Designing a minibinder for a Bacillota Se/S carrier protein-like domain

The binder covers a helix, the neighboring strands and nearby loops of a Se/S carrier protein-like domain-containing protein from Bacillota. This surface mixes hydrophobic side chains with charged and polar ones.

Target: MTLYIKVGSITNAQRSQRSLRQKGYKSIIKKLENPSPQDGCGYMVVVNTYTEEPISILIKEGIQIRGVERK

Starting binder, 74 residues: HALSRLTREERERFLNLISIILEIMSELIKRGEATREDLERQLNQAVDVFEEEYPDRPEAVEAAKEIVREILNA

Here is the predicted structure of the unmutated complex.
């Protein structure tokens, strides 16, 4: 399963990637091509996982979650 | 009646976001890793995100706030 976690800013995406790495999750930062206002600047963190633990990690770090897609 | 004041698109966008928050926060609270105050903060942030998407729809934002109040009073 791949999680696409929308976090808005590049600063939030970088914080997210660092926090996930500290917990053993590899992630990449991507930018949406046509972000909506809800997406902010449109940055997201992409994580391959079979659990939703990455989302809970980011919530506990105080990162605003603007959306999640599961593929 | 709060859901009836949202369009189908607005309902889908808002409910998808808060369902993820509720799923995660419920587990964290059950495990003693978060509080209901943390849940309230996350749900209020979701309303802020929704308002950014629909800045010209104050009645939709008020409906979203009412949904959050109902969740927090449950």
């Amino acid at each position: 399963m791949t999680l696409y976690i929308k976090v808005g800013s590049i600063t939030n995406a970088q914080r997210s990637q660092r926090s996930l790495r500290q917990k053993g999750y590899k992630s990449i930062i991507k930018k949406l091509e046509n972000p909506s206002p809800q997406d902010g600047c449109g940055y997201m963190v992409v994580v391959n996982t079979y659990t939703e633990e990455p989302i809970s990690i980011l919530i506990k770090e105080g990162i605003q979650i603007r959306g999640v897609e599961r593929k | 009646h709060a859901l009836s004041r949202l369009t189908r698109e607005e309902r889908e966008r808002f409910l998808n976001l808060i369902s993820i928050i509720l799923e995660i926060m419920s587990e964290l609270i059950k495990r003693g890793e978060a509080t209901r105050e943390d849940l309230e903060r996350q749900l209020n942030q979701a309303v802020d995100v929704f308002e950014e998407e629909y800045p010209d729809r104050p009645e939709a934002v008020e409906a979203a706030k009412e949904i959050v109040r109902e969740i927090l009073n449950a």

All structures and binding outcomes here are computed predictions, not measurements. Each trial alters the parent sequence, the best design so far, and is compared with it.

Trial 1. Is the variant with R to L at position 13 predicted to bind more tightly or more loosely?

Result: Neither. In the binder's first helix, R13 has no steady contact. Leucine rests against target Q38 without apparent benefit, so the parent sequence stays.

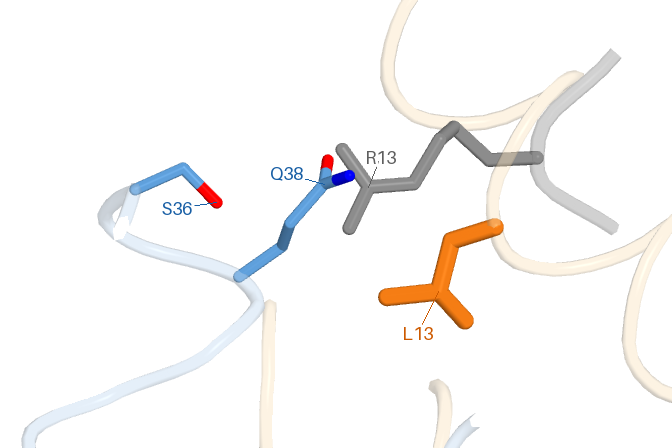
R to L at position 13 near target S36 and Q38, with the old side chain gray, the new one orange and target residues blue. Dashes in these pictures mark polar contacts in a single prediction; the text goes by what most predictions agree on, which may be fewer bonds.

Trial 2. What is the expected outcome of E to A at position 52?

Result: Probably diminished binding. Binder E52, in the second helix, forms a salt bridge with target R66. Alanine cannot, and the variant has no reliable pose, suggesting that this charge pair helps anchor the binder. E52 stays.

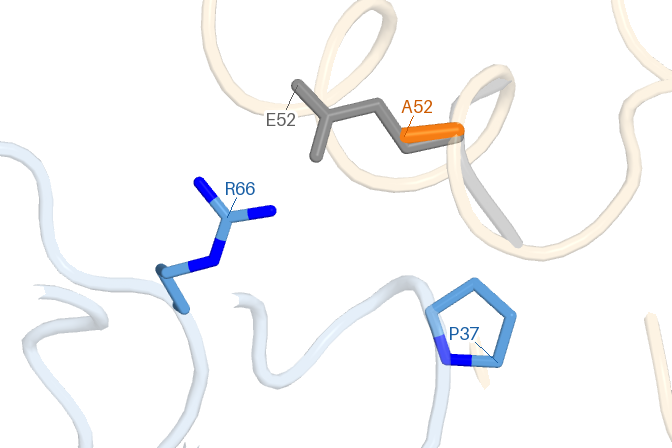
E to A at position 52, overlaid on the earlier pose, with target P37 and R66.

Trial 3. Do R to Y at position 13 and Q to D at position 45 strengthen predicted binding?

Result: No, it gets much weaker. Binder R13 has no stable partner, and Q45, in the second helix, only grazes target Q64. The variant cannot be placed confidently, and these sparse contacts do not explain why. Both replacements are dropped.

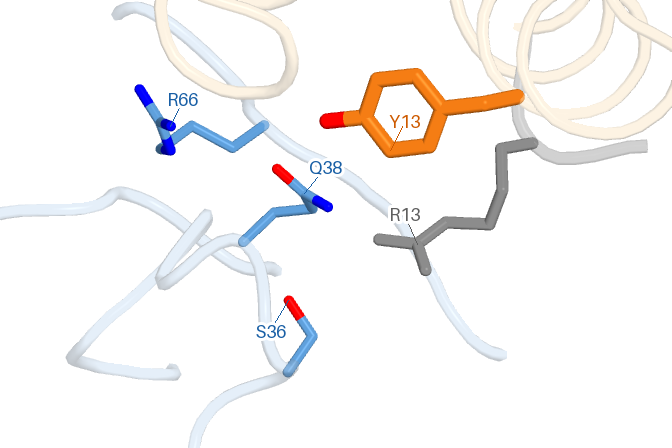
R to Y at position 13, with target S36, Q38 and R66.

Trial 4. Does E to D at position 53 sacrifice predicted binding strength?

Result: No, strength improves greatly. In the second helix, aspartate keeps glutamate's contact with target Q38 and adds a salt bridge to target R66. The shorter side chain seems to position its charge better. Binder R13 also gains a hydrogen bond to target S36 and a salt bridge to D39, though it nears the positive K6. D53 enters the parent sequence.

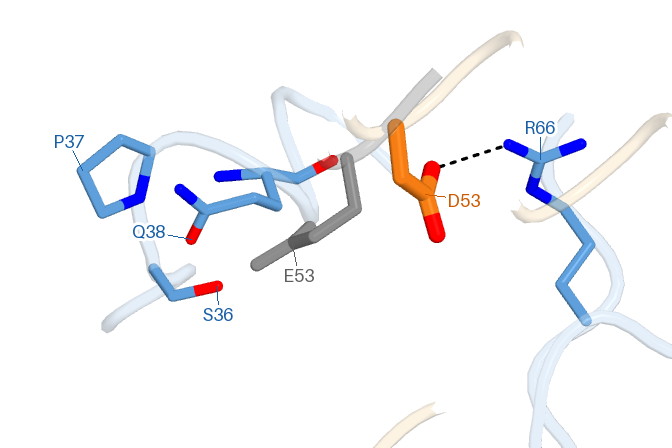
E to D at position 53, with target S36, P37, Q38 and R66.

Trial 5. Does predicted binding go up, down or stay flat with E to R at both positions 23 and 27?

Result: Up. In the first helix, binder E23 pairs with target R70 but lies near the negative target E52, while E27 has no steady partner. Both arginines bridge to target E52, and binder R31 gains a bridge to target E53. Complementing this acidic patch apparently outweighs R23's proximity to target R70 and two lost contacts with target S36 and S56. Both replacements are carried forward.

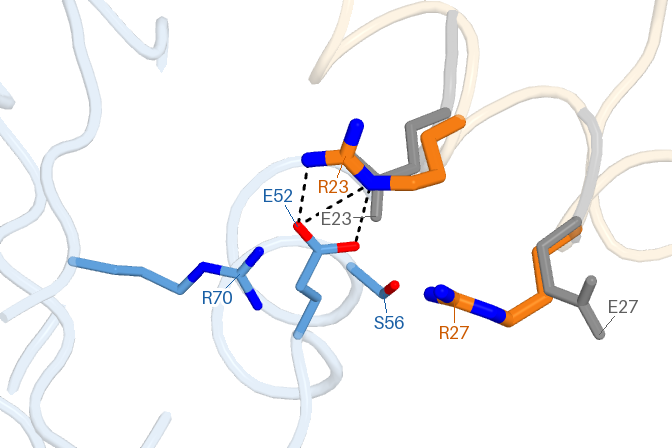
E to R at positions 23 and 27, with target E52, S56 and R70.

Trial 6. Is affinity likely to be gained or lost with R to F at position 13, R to N at 23, I to F at 24 and E to I at 52?

Result: Likely lost, by a wide margin. Binder positions 23 and 52 give up their salt bridges to target E52 and R66. F13 meets target P37 and Q38, while F24 trades isoleucine's contacts with target E52 and S56 for I65 and V68. The pose shifts, and the new packing seems not to compensate. None is kept.

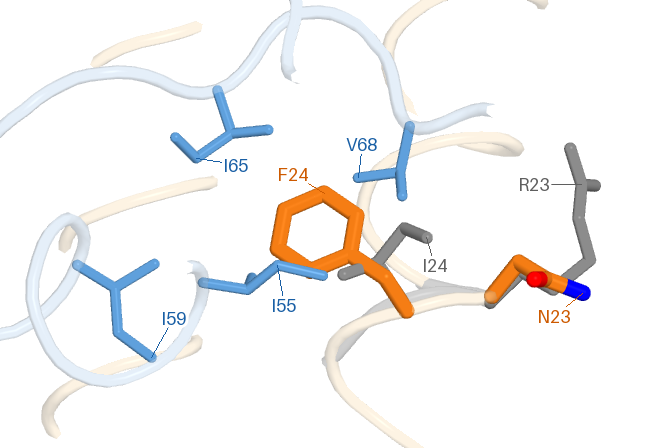
I to F at position 24 and R to N at 23, with the old binder overlaid on the new pose beside target I55, I59, I65 and V68.

Trial 7. Do L to D at position 17 and E to P at position 33 give a tighter or looser predicted binder?

Result: Much looser. Binder L17, in the first helix, lies against target R66, and loop residue E33 pairs with target K60. The variant has no dependable pose. Lost hydrophobic packing, lost charge or proline's rigidity could be responsible. The parent sequence stays.

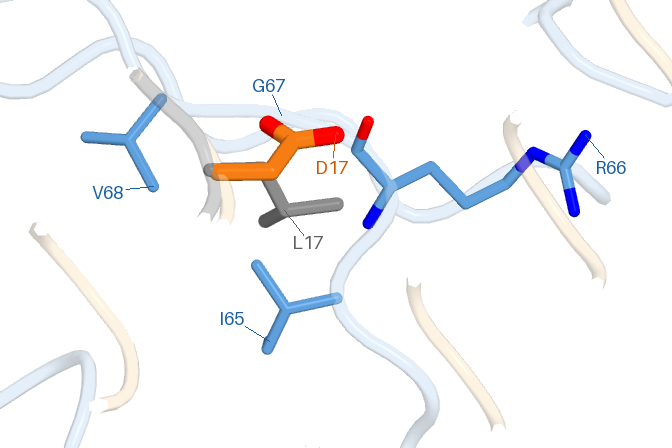
L to D at position 17, overlaid on the earlier pose, with target I65, R66, G67 and V68.

Trial 8. What outcome is expected from L to A at position 28 and D to E at position 38?

Result: Probably diminished binding. Binder L28, in the first helix, touches target K60, which alanine does not reach, and binder R31 loses its bridge to target E53. Binder position 38 has no steady contact in either form, so suspicion falls on the lost leucine. Neither is kept.

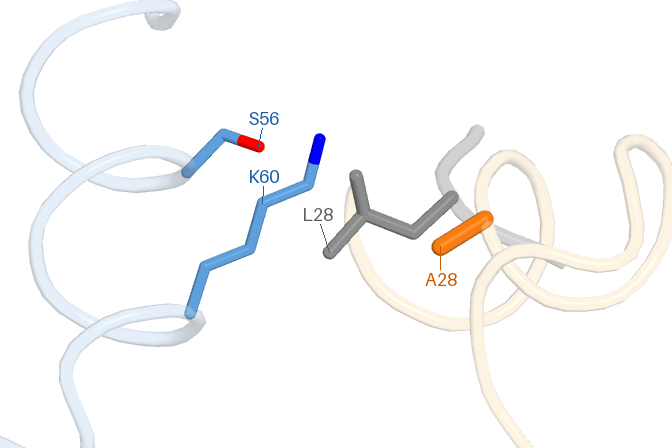
L to A at position 28, with target S56 and K60.

Trial 9. Do L to A at position 17 and I to M at position 24 strengthen modelled binding?

Result: No, it weakens sharply. In the parent sequence, L17 contacts target R66, and I24 sits against target E52, I55, S56 and I59. No convincing pose emerges with these two packing residues altered, and their effects cannot be separated. Both are dropped.

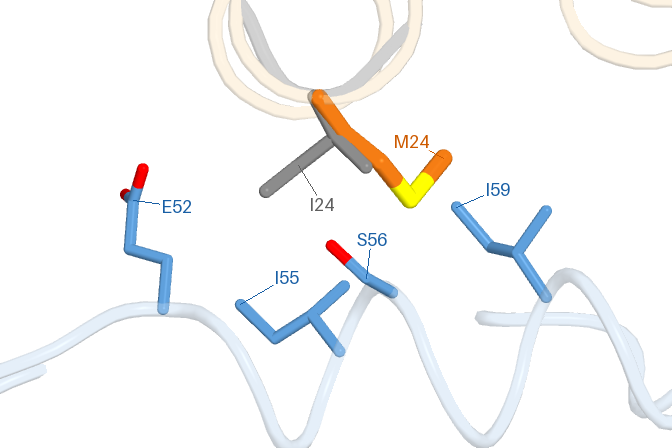
I to M at position 24, overlaid on the earlier pose, with target E52, I55, S56 and I59.

Trial 10. Does L to V at position 28 sacrifice computed binding strength?

Result: Yes, a great deal. Valine still touches target K60, so the contacts do not explain the loss. Its shorter, branched side chain may fit less well or suit the helix poorly. L28 stays.

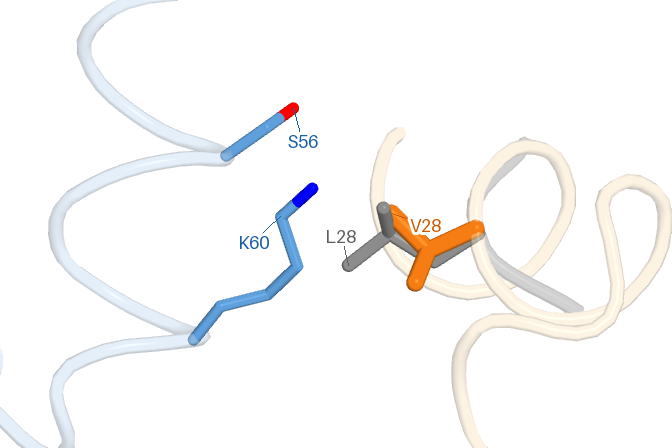
L to V at position 28, with target S56 and K60.

Trial 11. Is predicted binding up, down or flat with L to S at position 28 and R to T at position 31?

Result: Far down. Serine loses leucine's packing on target K60, and threonine loses arginine's bridge to target E53. These small polar residues seem too short to hold the target helix, and neither is kept.

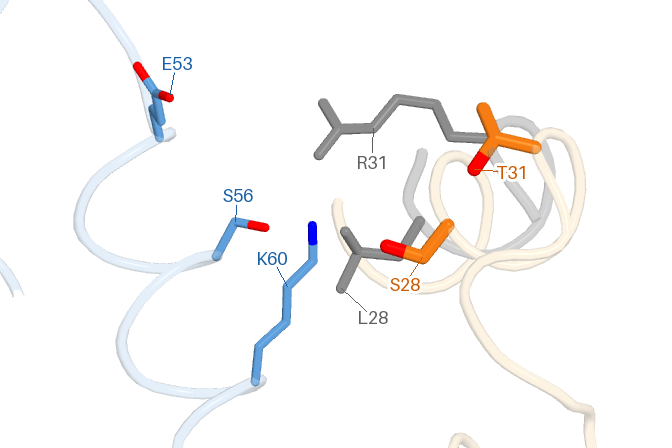
L to S at position 28 and R to T at 31, with target E53, S56 and K60.

Trial 12. Are R to K at position 31 and V to D at position 49 likely to gain or lose affinity?

Result: Likely to lose a lot. Lysine keeps the charge but not the bridge to target E53. In the second helix, D49 retains valine's contacts with target Q64 and R66, adding a hydrogen bond and a salt bridge, respectively. The cost of stripping water from aspartate may offset those bonds, but neither replacement is tested alone. The parent sequence stays.

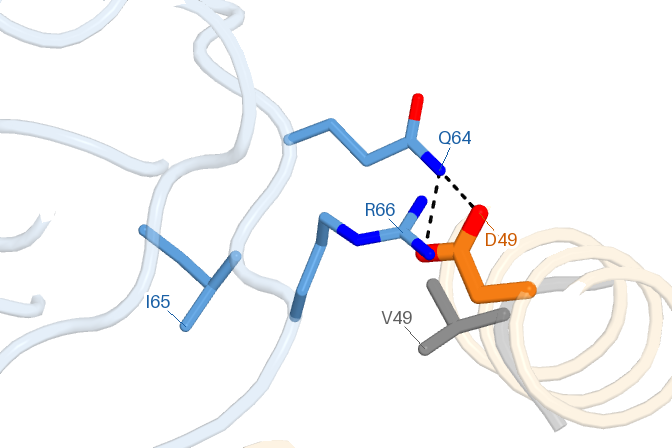
V to D at position 49, with target Q64, I65 and R66.

Trial 13. Is predicted binding tighter or looser with I to A at positions 20 and 24, Q to N at 45 and D to E at 48?

Result: Tighter. A20 keeps its contact with target V68 but leaves I55. A24 touches only target I55 and S56, gaining a backbone hydrogen bond to S56. N45 hydrogen-bonds to target Q64, which glutamine only brushed, and to the backbone of target I65. Position 48 remains without a partner.

Binder M25 now reaches target I59, and R27 switches from target E52 to E53. Smaller side chains may let the helices sit closer, though no single replacement can be credited. All four are carried forward.

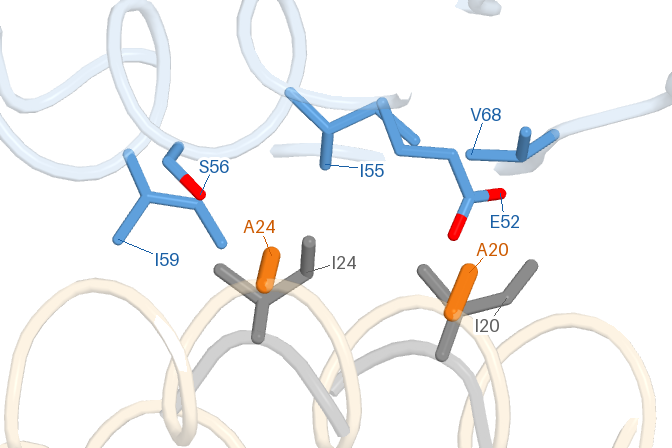
I to A at positions 20 and 24, with target E52, I55, S56, I59 and V68.

Trial 14. What is expected of L to V at position 28, R to K at 31, E to D at 33 and D to L at 53?

Result: Probably much diminished binding. Binder V28 only skims target S56 and K60, where leucine packed. Binder K31 and L53 lose the bridges to target E53 and R66, although D33 keeps the one to K60. Several supports seem to weaken at once, and none of the replacements is kept.

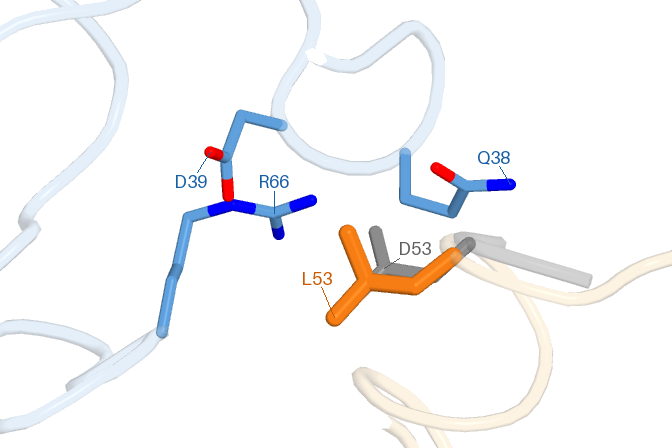
D to L at position 53, with target Q38, D39 and R66.

Trial 15. Do L to R at position 28, N to D at 45, E to K at 52 and D to E at 53 strengthen predicted binding?

Result: No, it gets far weaker, with no trustworthy pose. Positive charges replace residues that contact target K60 and R66, plausibly causing repulsion. Binder N45's hydrogen bonds and D53's salt bridge are also put at risk. The parent sequence stays.

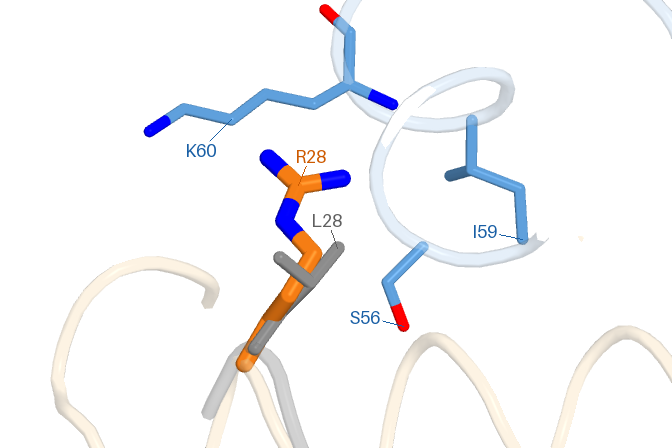
L to R at position 28, overlaid on the earlier pose, with target S56, I59 and K60.

Trial 16. Does S to R at position 26 sacrifice predicted binding strength?

Result: No, strength is about the same. Neither residue makes steady contact from this first-helix position, so the added charge apparently has little to act on. S26 stays.

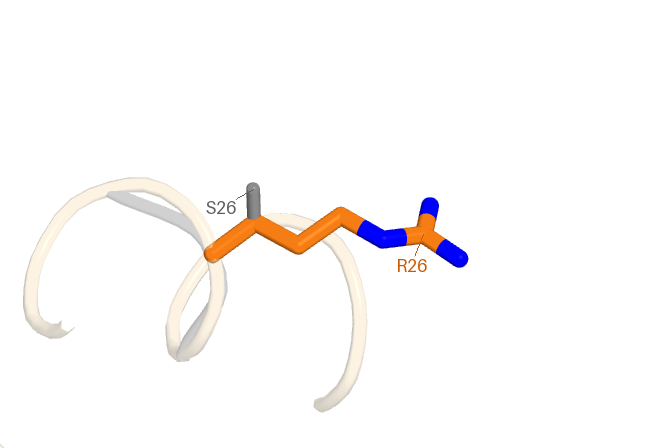
S to R at position 26, with no target residue near enough to draw.

Trial 17. Is computed binding up, down or flat with R to K at position 13, R to L at 27, Q to G at 42 and A to G at 63?

Result: Down. Binder positions 13 and 27 lose their bridges to target D39 and E53, and G42 retains little of glutamine's packing on target I59. Position 63, in the third helix, makes no contact, but glycines can destabilize helices. New contacts with target I59, G67 and V68 apparently fail to compensate. All four are dropped.

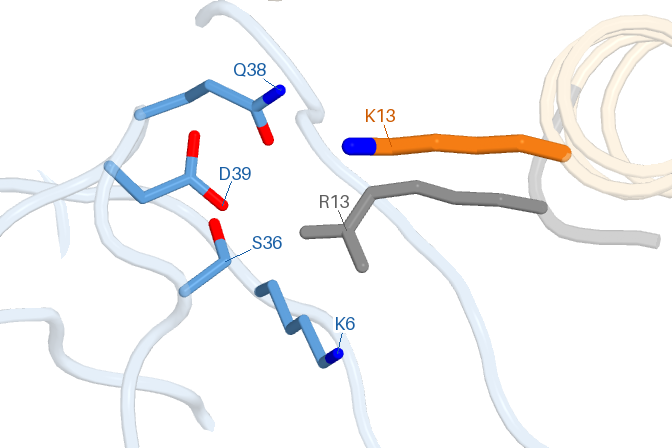
R to K at position 13, with target K6, S36, Q38 and D39.

Trial 18. Is L to A at position 28, on its own, likely to gain or lose affinity?

Result: Likely to lose it. Alanine gives up leucine's contacts with target S56 and K60. Binder A24 also stops packing against target S56, and R27 loses target E53, suggesting that leucine steadies this stretch of the interface. L28 stays.

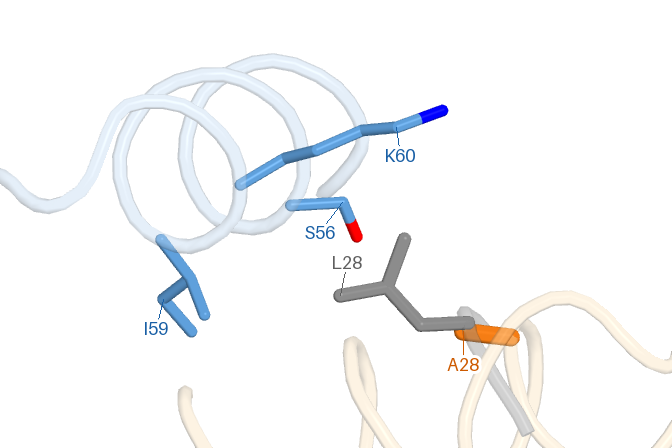
L to A at position 28, with target S56, I59 and K60.

The best design comes from trial 13 and is predicted to bind far better than the start, with a confidently modelled interface. It combines the replacements of trials 4, 5 and 13.

Final binder: HALSRLTREERERFLNLISAILRAMSRLIKRGEATREDLERQLNNAVEVFEEDYPDRPEAVEAAKEIVREILNA

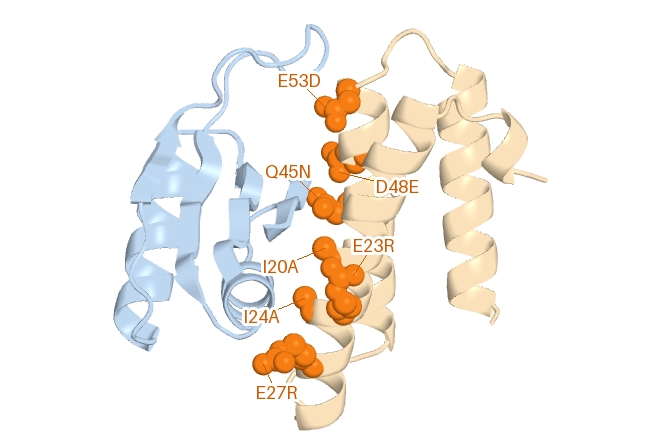
The final complex, with the target pale blue, the binder pale orange and side chains that differ from the start as orange spheres.

For this target, the predictions favor matched charges around a closely fitted center. Binder E52 and the short D53 pair with target R66. Binder arginines at 23, 27 and 31 meet target E52 and E53, while binder E33 pairs with target K60 and R13 with target D39.

Between these charges, the predictions favor leucine at binder position 28, against target S56 and K60. Binder L17, M25 and V49 supply further packing. Alanines at 20 and 24 and a hydrogen-bonding asparagine at 45 are favored as a group.

The clearest things to avoid are removing the acid at binder position 52 and shrinking L28. Variants with bulky residues at 24, or with aspartate at 17, 45 or 49, also fare poorly in the predictions, though always alongside other replacements.